# An antibody Fv against S-adenosylmethionine decarboxylase proenzyme

## The starting design

The starting design is an antibody Fv whose VH and VL domains close around a loop of S-adenosylmethionine decarboxylase proenzyme, from a candidate-phylum bacterium. All structures and binding changes described here come from computer prediction, with no laboratory measurement.

Target sequence: MREQALGRHLIVEVFDADPSLLNDAQALEQLLLDAARAAHATVIQSVFHQFSPYGVSGVVVIAESHLAIHTWPEYGYAAIDIFTCGPKMDLDAAIEVIRAGLGGRIFQIEIRRGQGVQSFQCAVGA

Starting design: VH: EVQLVESGGVVVQPGGSLRLSCAASGFTFSDVSMSWVRQAPGKGLEWVSLIFPARDPTYYADSVKGRFTISRDNSKNSLYLQMSSLRAEDTALYYCASIKPFFSGGEPEVEIVWGKGTTVTVSS VL: DIQMTQSPSSLSASVGDRVTITCQASQVIGEVLNWYQQKPGKAPKLLIYDASTLQTGVPSRFSGSGSGTDFTFTISSLQPEDIATYYCQQTYTFTWTFGPGTKVDIK

Predicted structure:
Amino acid sequence: MREQALGRHLIVEVFDADPSLLNDAQALEQLLLDAARAAHATVIQSVFHQFSPYGVSGVVVIAESHLAIHTWPEYGYAAIDIFTCGPKMDLDAAIEVIRAGLGGRIFQIEIRRGQGVQSFQCAVGA
Amino acid sequence: EVQLVESGGVVVQPGGSLRLSCAASGFTFSDVSMSWVRQAPGKGLEWVSLIFPARDPTYYADSVKGRFTISRDNSKNSLYLQMSSLRAEDTALYYCASIKPFFSGGEPEVEIVWGKGTTVTVSS
Amino acid sequence: DIQMTQSPSSLSASVGDRVTITCQASQVIGEVLNWYQQKPGKAPKLLIYDASTLQTGVPSRFSGSGSGTDFTFTISSLQPEDIATYYCQQTYTFTWTFGPGTKVDIK
Repeated sequence: MREQALGRHLIVEVFDADPSLLNDAQALEQLLLDAARAAHATVIQSVFHQFSPYGVSGVVVIAESHLAIHTWPEYGYAAIDIFTCGPKMDLDAAIEVIRAGLGGRIFQIEIRRGQGVQSFQCAVGA
Repeated sequence: EVQLVESGGVVVQPGGSLRLSCAASGFTFSDVSMSWVRQAPGKGLEWVSLIFPARDPTYYADSVKGRFTISRDNSKNSLYLQMSSLRAEDTALYYCASIKPFFSGGEPEVEIVWGKGTTVTVSS
Repeated sequence: DIQMTQSPSSLSASVGDRVTITCQASQVIGEVLNWYQQKPGKAPKLLIYDASTLQTGVPSRFSGSGSGTDFTFTISSLQPEDIATYYCQQTYTFTWTFGPGTKVDIK
């Protein structure tokens, strides 16, 4: 029997992306907003910041939790995480928007969060 | 100890070519971005060029685009500036600099290391 | 390329005075602006990055503010060791640009 999880947490690594795009806070904000909407999330707000000498960090707050990004344009690399409560968000659609917008090579791992919050007792004499 | 040492600055005729070098030690050269910055005598700072650790985009000031080429050899911990079609206005002290943004204790920081510079004089 | 201007080009002030230098970008650059100090015969030294963040080891009398196109650098109480030329620099694009500099002297 599989325990219920409170959320799905997608850890996304993007390699070989265009440095100019990775340093464009406005473009990255629009990209993550588009990804959230493609996943059928309810967007609440977003905050993005471009660092000196380069790099962007940003968060899109959704009713279902968040999408977050940090970029290293000097390595062509972005770290993205998507956290959602429950199964109704289409995370594959969100990843497809990100892939189409950033290019590069994507690696992803899904972690189920809050497994075991409702504890199951082991069967006695198993 | 972190050090950057420029070399190759000489007197050269207009229209000539020159290659500057910058030798790095005391840090992981392949992890950092590198830049050239110049300063004409009695004048302000002028950014010249930038190269990322990945090497594949390079960036240039408009004043040198098409005439200067930045490159790096990570196996030799060395940065280069190939200059051609030199003009009198290229006369300057040329600094190399390393740039590393990083996080320490959860805060963003920037480490910049400068060399002492090498002087290029373009004169007949 | 993004052009940077600074004002004034030079100034003289007394020890203990508040000194203010302004920098203006030819387009919106958010907060992606740095301030450098250069003493005669020395390489530049980064004081402030991201418009207002002090570099480690920089005295608290130095500060920066602003966003968009208009930026301010302040020395709250000028000290004799602050005699230098100060430059703003944008790194919003990868074609970085320095301002022309502001020379600060003691009266």

Numbering is sequential along each chain. Binder residues carry a VH or VL label, and unlabelled residues belong to the target.

The loop from Phe51 to Tyr54 lies at the centre of the site. Ser52 forms hydrogen bonds with VL Asn34, VL Asp50 and VL Thr91, while Pro53 nestles between the two CDR3 loops. Tyr54 sits among aromatic side chains and hydrogen-bonds to VH Ser33. On the flanks, CDR-H2 meets Glu74 and Tyr75, and CDR-L3 reaches the helix bearing Pro19 and Asn23.

## VH Pro108 to Leu

Replacing VH Pro108 with Leu leaves predicted binding essentially unchanged. In CDR-H3, proline only grazes Phe51, whereas leucine rests against it. The added hydrophobic contact brings no clear benefit, so the starting design remains the current lead.

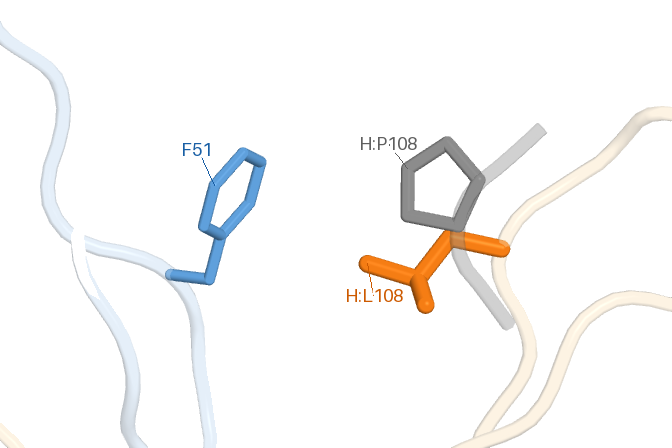
VH Pro108 to Leu beside Phe51, with the old side chain gray, the new one orange and the target blue. The close-ups each come from a single predicted structure, whose polar contacts are dashed; a bond that most other predictions lack is treated as absent in the text.

## VH Pro57 to Val

With VH Pro57 changed to Val, the candidate performs about as well in silico as the current lead. Valine turns a glancing CDR-H2 contact with Pro19 into a fuller one, and VH Phe52 gains Pro73. Again, extra contact alone is not enough, and proline stays.

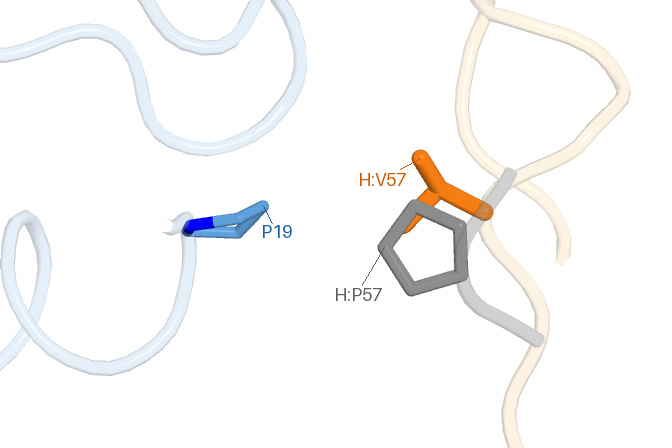
VH Pro57 to Val, shown with target Pro19.

## VH Phe52 to Leu

VH Phe52 to Leu makes little difference to predicted binding. The CDR-H2 phenylalanine touches Pro19, Tyr54 and Glu74, and leucine gives up only Tyr54. VH Ser33 now lies against that tyrosine, which may compensate. The replacement is not carried forward.

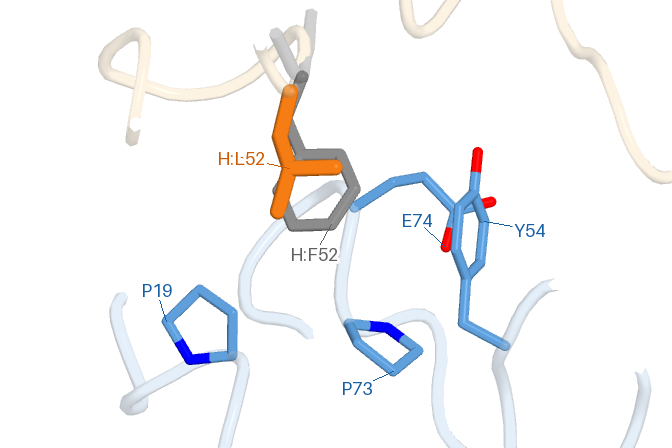
VH Phe52 to Leu among target Pro19, Tyr54, Pro73 and Glu74.

## VL Tyr92 to Gly

The modelled interface deteriorates when VL Tyr92 becomes Gly. This CDR-L3 tyrosine leans on Gln50, and its backbone hydrogen-bonds to Asn23 and Gln50. Glycine keeps only the bond to Gln50, although VL Phe94 gains Pro73. A side-chain change can thus cost a backbone bond, perhaps because glycine loosens the loop. Tyrosine is retained.

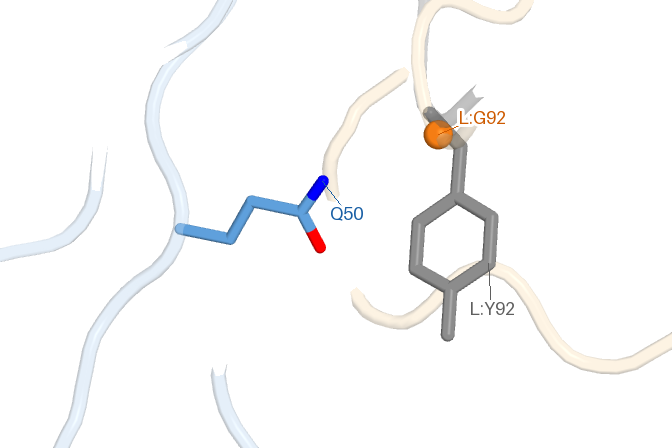
VL Tyr92 to Gly next to target Gln50.

## VH Pro53 to Arg

Predicted binding is greatly reduced by VH Pro53 to Arg. The CDR-H2 proline fits against Glu74 and Tyr75, but the candidate cannot be placed reliably on the target, so its contacts are unknown. Although arginine could in principle pair with Glu74, the site may need proline's compactness or rigidity. The current lead stands.

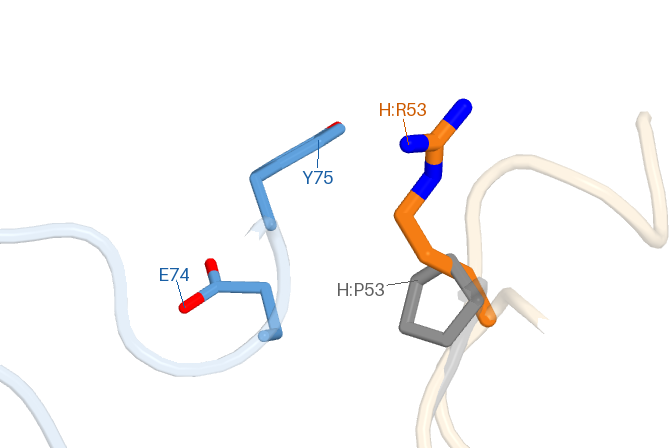
VH Pro53 to Arg, with target Glu74 and Tyr75.

## VL Val32 to Leu

The candidate carrying VL Val32 to Leu underperforms in silico. Both CDR-L1 side chains contact Gln50 and Ser52, so the losses lie elsewhere: VL Tyr92 gives up its backbone bonds to Asn23 and Gln50, and VL Thr91 its packing with Pro53. The longer leucine plausibly displaces CDR-L3, and it is dropped.

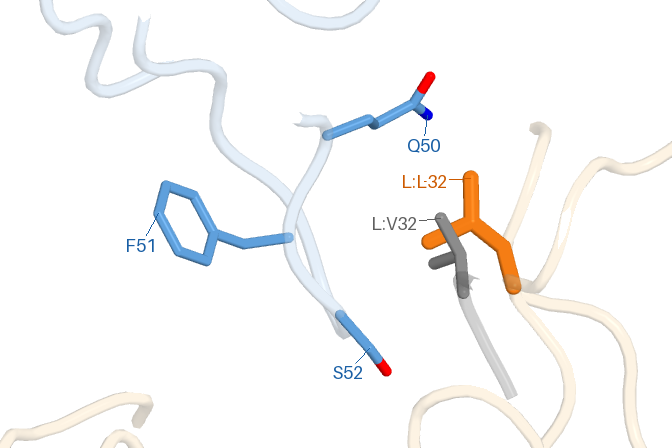
VL Val32 to Leu near target Gln50, Phe51 and Ser52.

## VL Thr91 to Ile

Changing VL Thr91 to Ile reduces predicted binding. Isoleucine touches Ser52 and Pro53 from CDR-L3 but lacks the hydroxyl that bonds to the serine. VL Asn34 also loses its bond to Ser52, and VL Val32 and VL Asp50 their packing there. New contacts from VH Ser33 and VH Val110 do not compensate, suggesting that Ser52 needs its polar partners. Threonine stays.

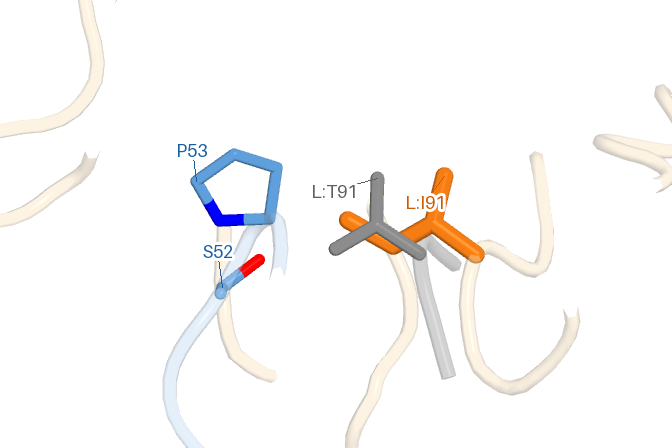
VL Thr91 to Ile beside target Ser52 and Pro53.

## VH Pro53 to Ile, VH Pro101 to Glu and VH Phe103 to Arg

Combining VH Pro53 to Ile, VH Pro101 to Glu and VH Phe103 to Arg sharply reduces predicted binding. In the current lead, the first meets Glu74 and Tyr75, the second Pro53 and Tyr54, and the third His70. The candidate has no dependable binding geometry and is discarded. Repulsion between the new glutamate and Glu74 is conceivable, but no single replacement can be blamed.

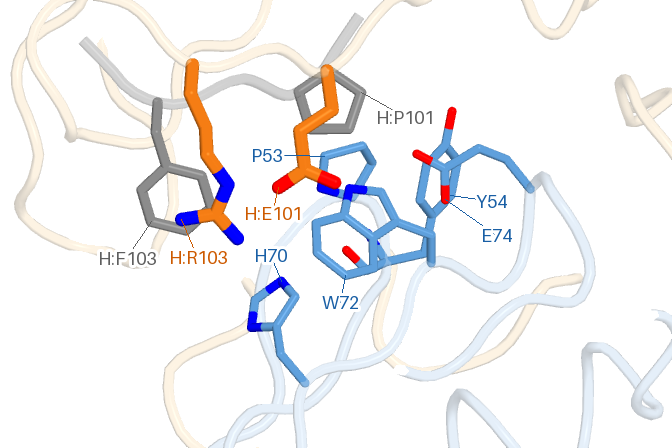
VH Pro101 to Glu and VH Phe103 to Arg, with target Pro53, Tyr54, His70, Trp72 and Glu74.

## VH Pro101 to Lys

Changing VH Pro101 to Lys improves predicted binding. This CDR-H3 lysine preserves proline's contacts with Pro53 and Tyr54, adding a hydrogen bond to the Tyr54 backbone and a salt bridge with Glu74. It probably suits the site because its hydrocarbon stem packs while its charged tip reaches polar partners. VL Glu31 also gains His49, and VL Val32 gains Phe51. This candidate becomes the current lead.

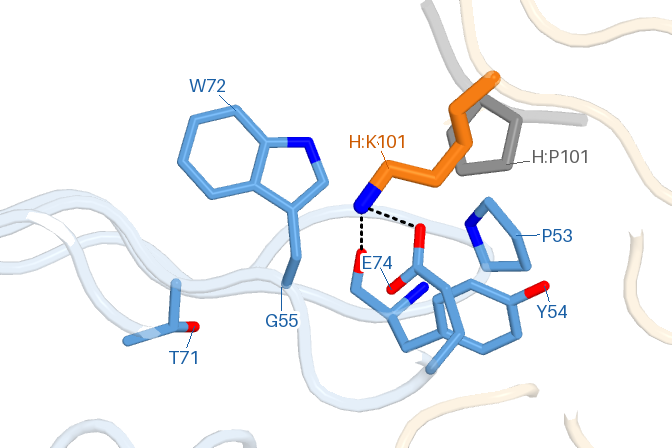
VH Pro101 to Lys among target Pro53, Tyr54, Gly55, Thr71, Trp72 and Glu74.

## VL Tyr49 to Leu

With VL Tyr49 changed to Leu, the modelled interface improves. The framework tyrosine only brushes Ser52, whereas leucine settles against it, perhaps fitting better than a broad ring. The recently gained contacts with His49 and Phe51 disappear, as does a bond from VL Thr91 to the Pro53 backbone, so contacts explain the result only partly. Leucine joins the current lead.

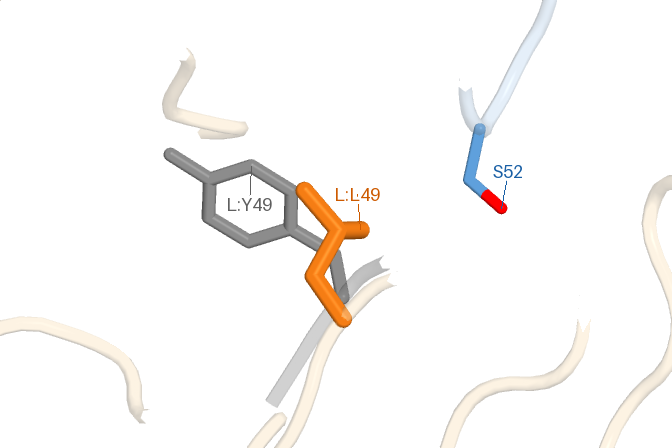
VL Tyr49 to Leu next to target Ser52.

## VH Pro57 to Thr, VH Phe103 to Met and VH Pro108 to Arg

The candidate with VH Pro57 to Thr, VH Phe103 to Met and VH Pro108 to Arg outperforms the current lead in silico. Threonine loses the contact that proline by now makes with Pro19. Neither residue at VH 103 steadily touches the target at this stage, and both residues at VH 108 lie against Phe51.

The gains appear nearby: VH Phe52 reaches Pro73, and VH Ala54 forms a backbone-to-backbone hydrogen bond with Glu74. Removing prolines may let the loops settle differently, but the individual effects cannot be separated. All three replacements are carried forward.

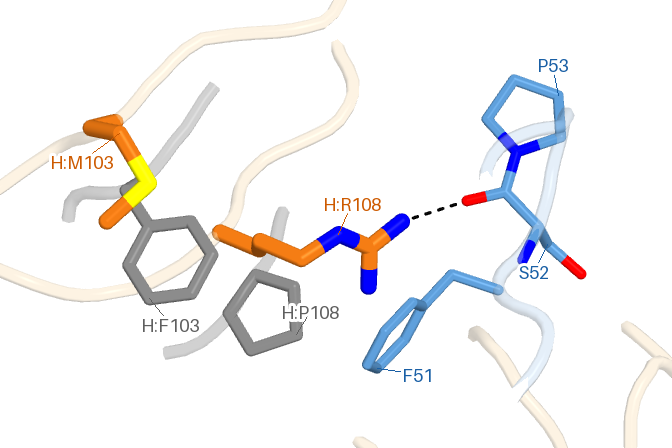
VH Pro108 to Arg and VH Phe103 to Met, with target Phe51, Ser52 and Pro53.

## VL Leu33 to Val

Predicted binding holds about level after VL Leu33 to Val. Either CDR-L1 residue makes only marginal contact with Ser52, so there is probably little to gain or lose. The current lead keeps leucine.

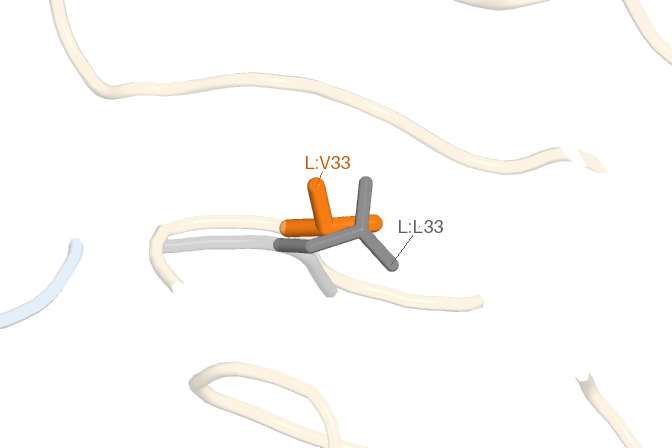
VL Leu33 to Val, with no target residue near enough to draw.

## VH Phe52 to Tyr, VH Ile99 to Ala and VL Phe94 to Val

Together, VH Phe52 to Tyr, VH Ile99 to Ala and VL Phe94 to Val make the modelled interface deteriorate severely. Tyrosine preserves the old ring's contacts, alanine loses only a faint touch on Pro53, and VH Ser33 gains packing with Tyr54. VL Phe94, however, spans Pro19, Ser20, Asn23, Tyr54 and Pro73, while valine scarcely reaches Asn23. That lost aromatic surface is the likeliest cause, though no candidate isolates it. None of these replacements is kept.

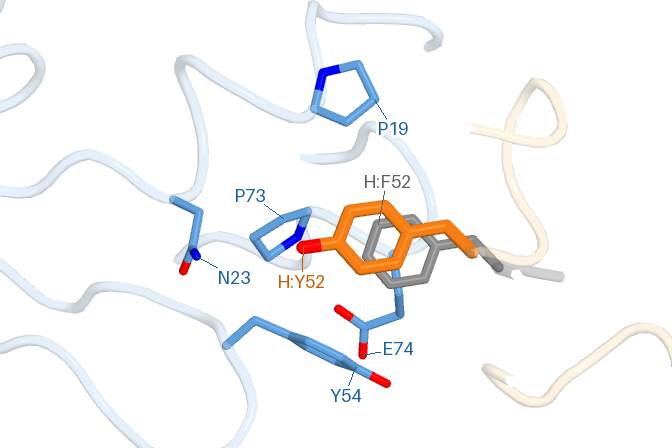
VH Phe52 to Tyr, with target Pro19, Asn23, Tyr54, Pro73 and Glu74.

## VL Asp50 to Ala

VL Asp50 to Ala underperforms in silico. The CDR-L2 aspartate lies against Phe51 and Ser52 and hydrogen-bonds to both the backbone and side chain of the serine. Alanine merely skims Ser52, and VL Trp96 loses Pro53. This again suggests that the polar network matters, and aspartate stays.

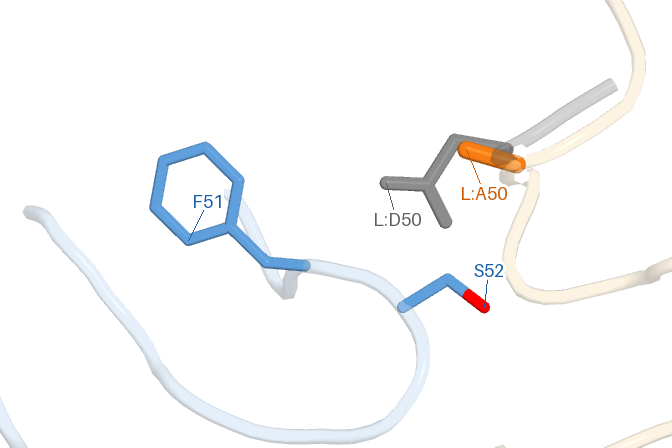
VL Asp50 to Ala beside target Phe51 and Ser52.

## The final design

The best design combines VH Pro57 to Thr, VH Pro101 to Lys, VH Phe103 to Met, VH Pro108 to Arg and VL Tyr49 to Leu. Its predicted binding is greatly improved over the start, and its confidently modelled interface also includes a salt bridge between VH Arg55 and Asp16.

Final design: VH: EVQLVESGGVVVQPGGSLRLSCAASGFTFSDVSMSWVRQAPGKGLEWVSLIFPARDTTYYADSVKGRFTISRDNSKNSLYLQMSSLRAEDTALYYCASIKKFMSGGEREVEIVWGKGTTVTVSS VL: DIQMTQSPSSLSASVGDRVTITCQASQVIGEVLNWYQQKPGKAPKLLILDASTLQTGVPSRFSGSGSGTDFTFTISSLQPEDIATYYCQQTYTFTWTFGPGTKVDIK

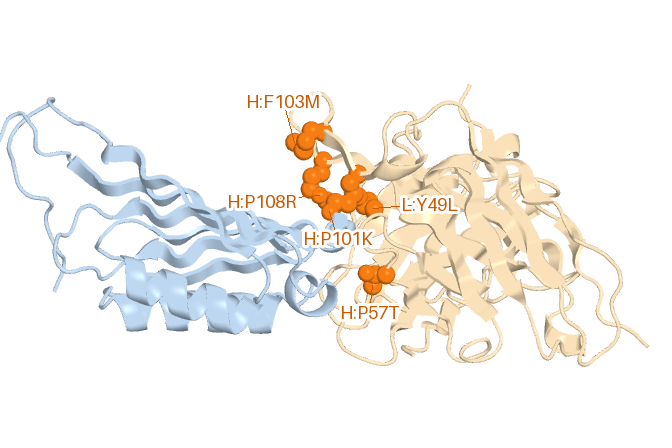
The final complex, with the target pale blue, the binder pale orange and side chains that differ from the start as orange spheres.

## What this target wants from a binder

The predictions favor hydrogen-bonding partners around Ser52, supplied by VL Asn34, VL Asp50 and VL Thr91, with leucine alongside at VL 49. They favor lysine at VH 101, which covers Pro53 and Tyr54 while pairing with Glu74. Aromatic VL Phe94 and VL Trp96 enclose the same loop, though their individual importance is inferred, and VH 52 accepts either phenylalanine or leucine.

The predictions argue against nonpolar substitutes at VL 50 or VL 91, extra bulk at VL 32, glycine in place of VL Tyr92, and arginine in place of the compact VH Pro53. Added hydrophobic contact at VH 57 or VH 108 offers little on its own. Overall, they favor a binder that holds the central loop snugly while satisfying the polar groups in and around it.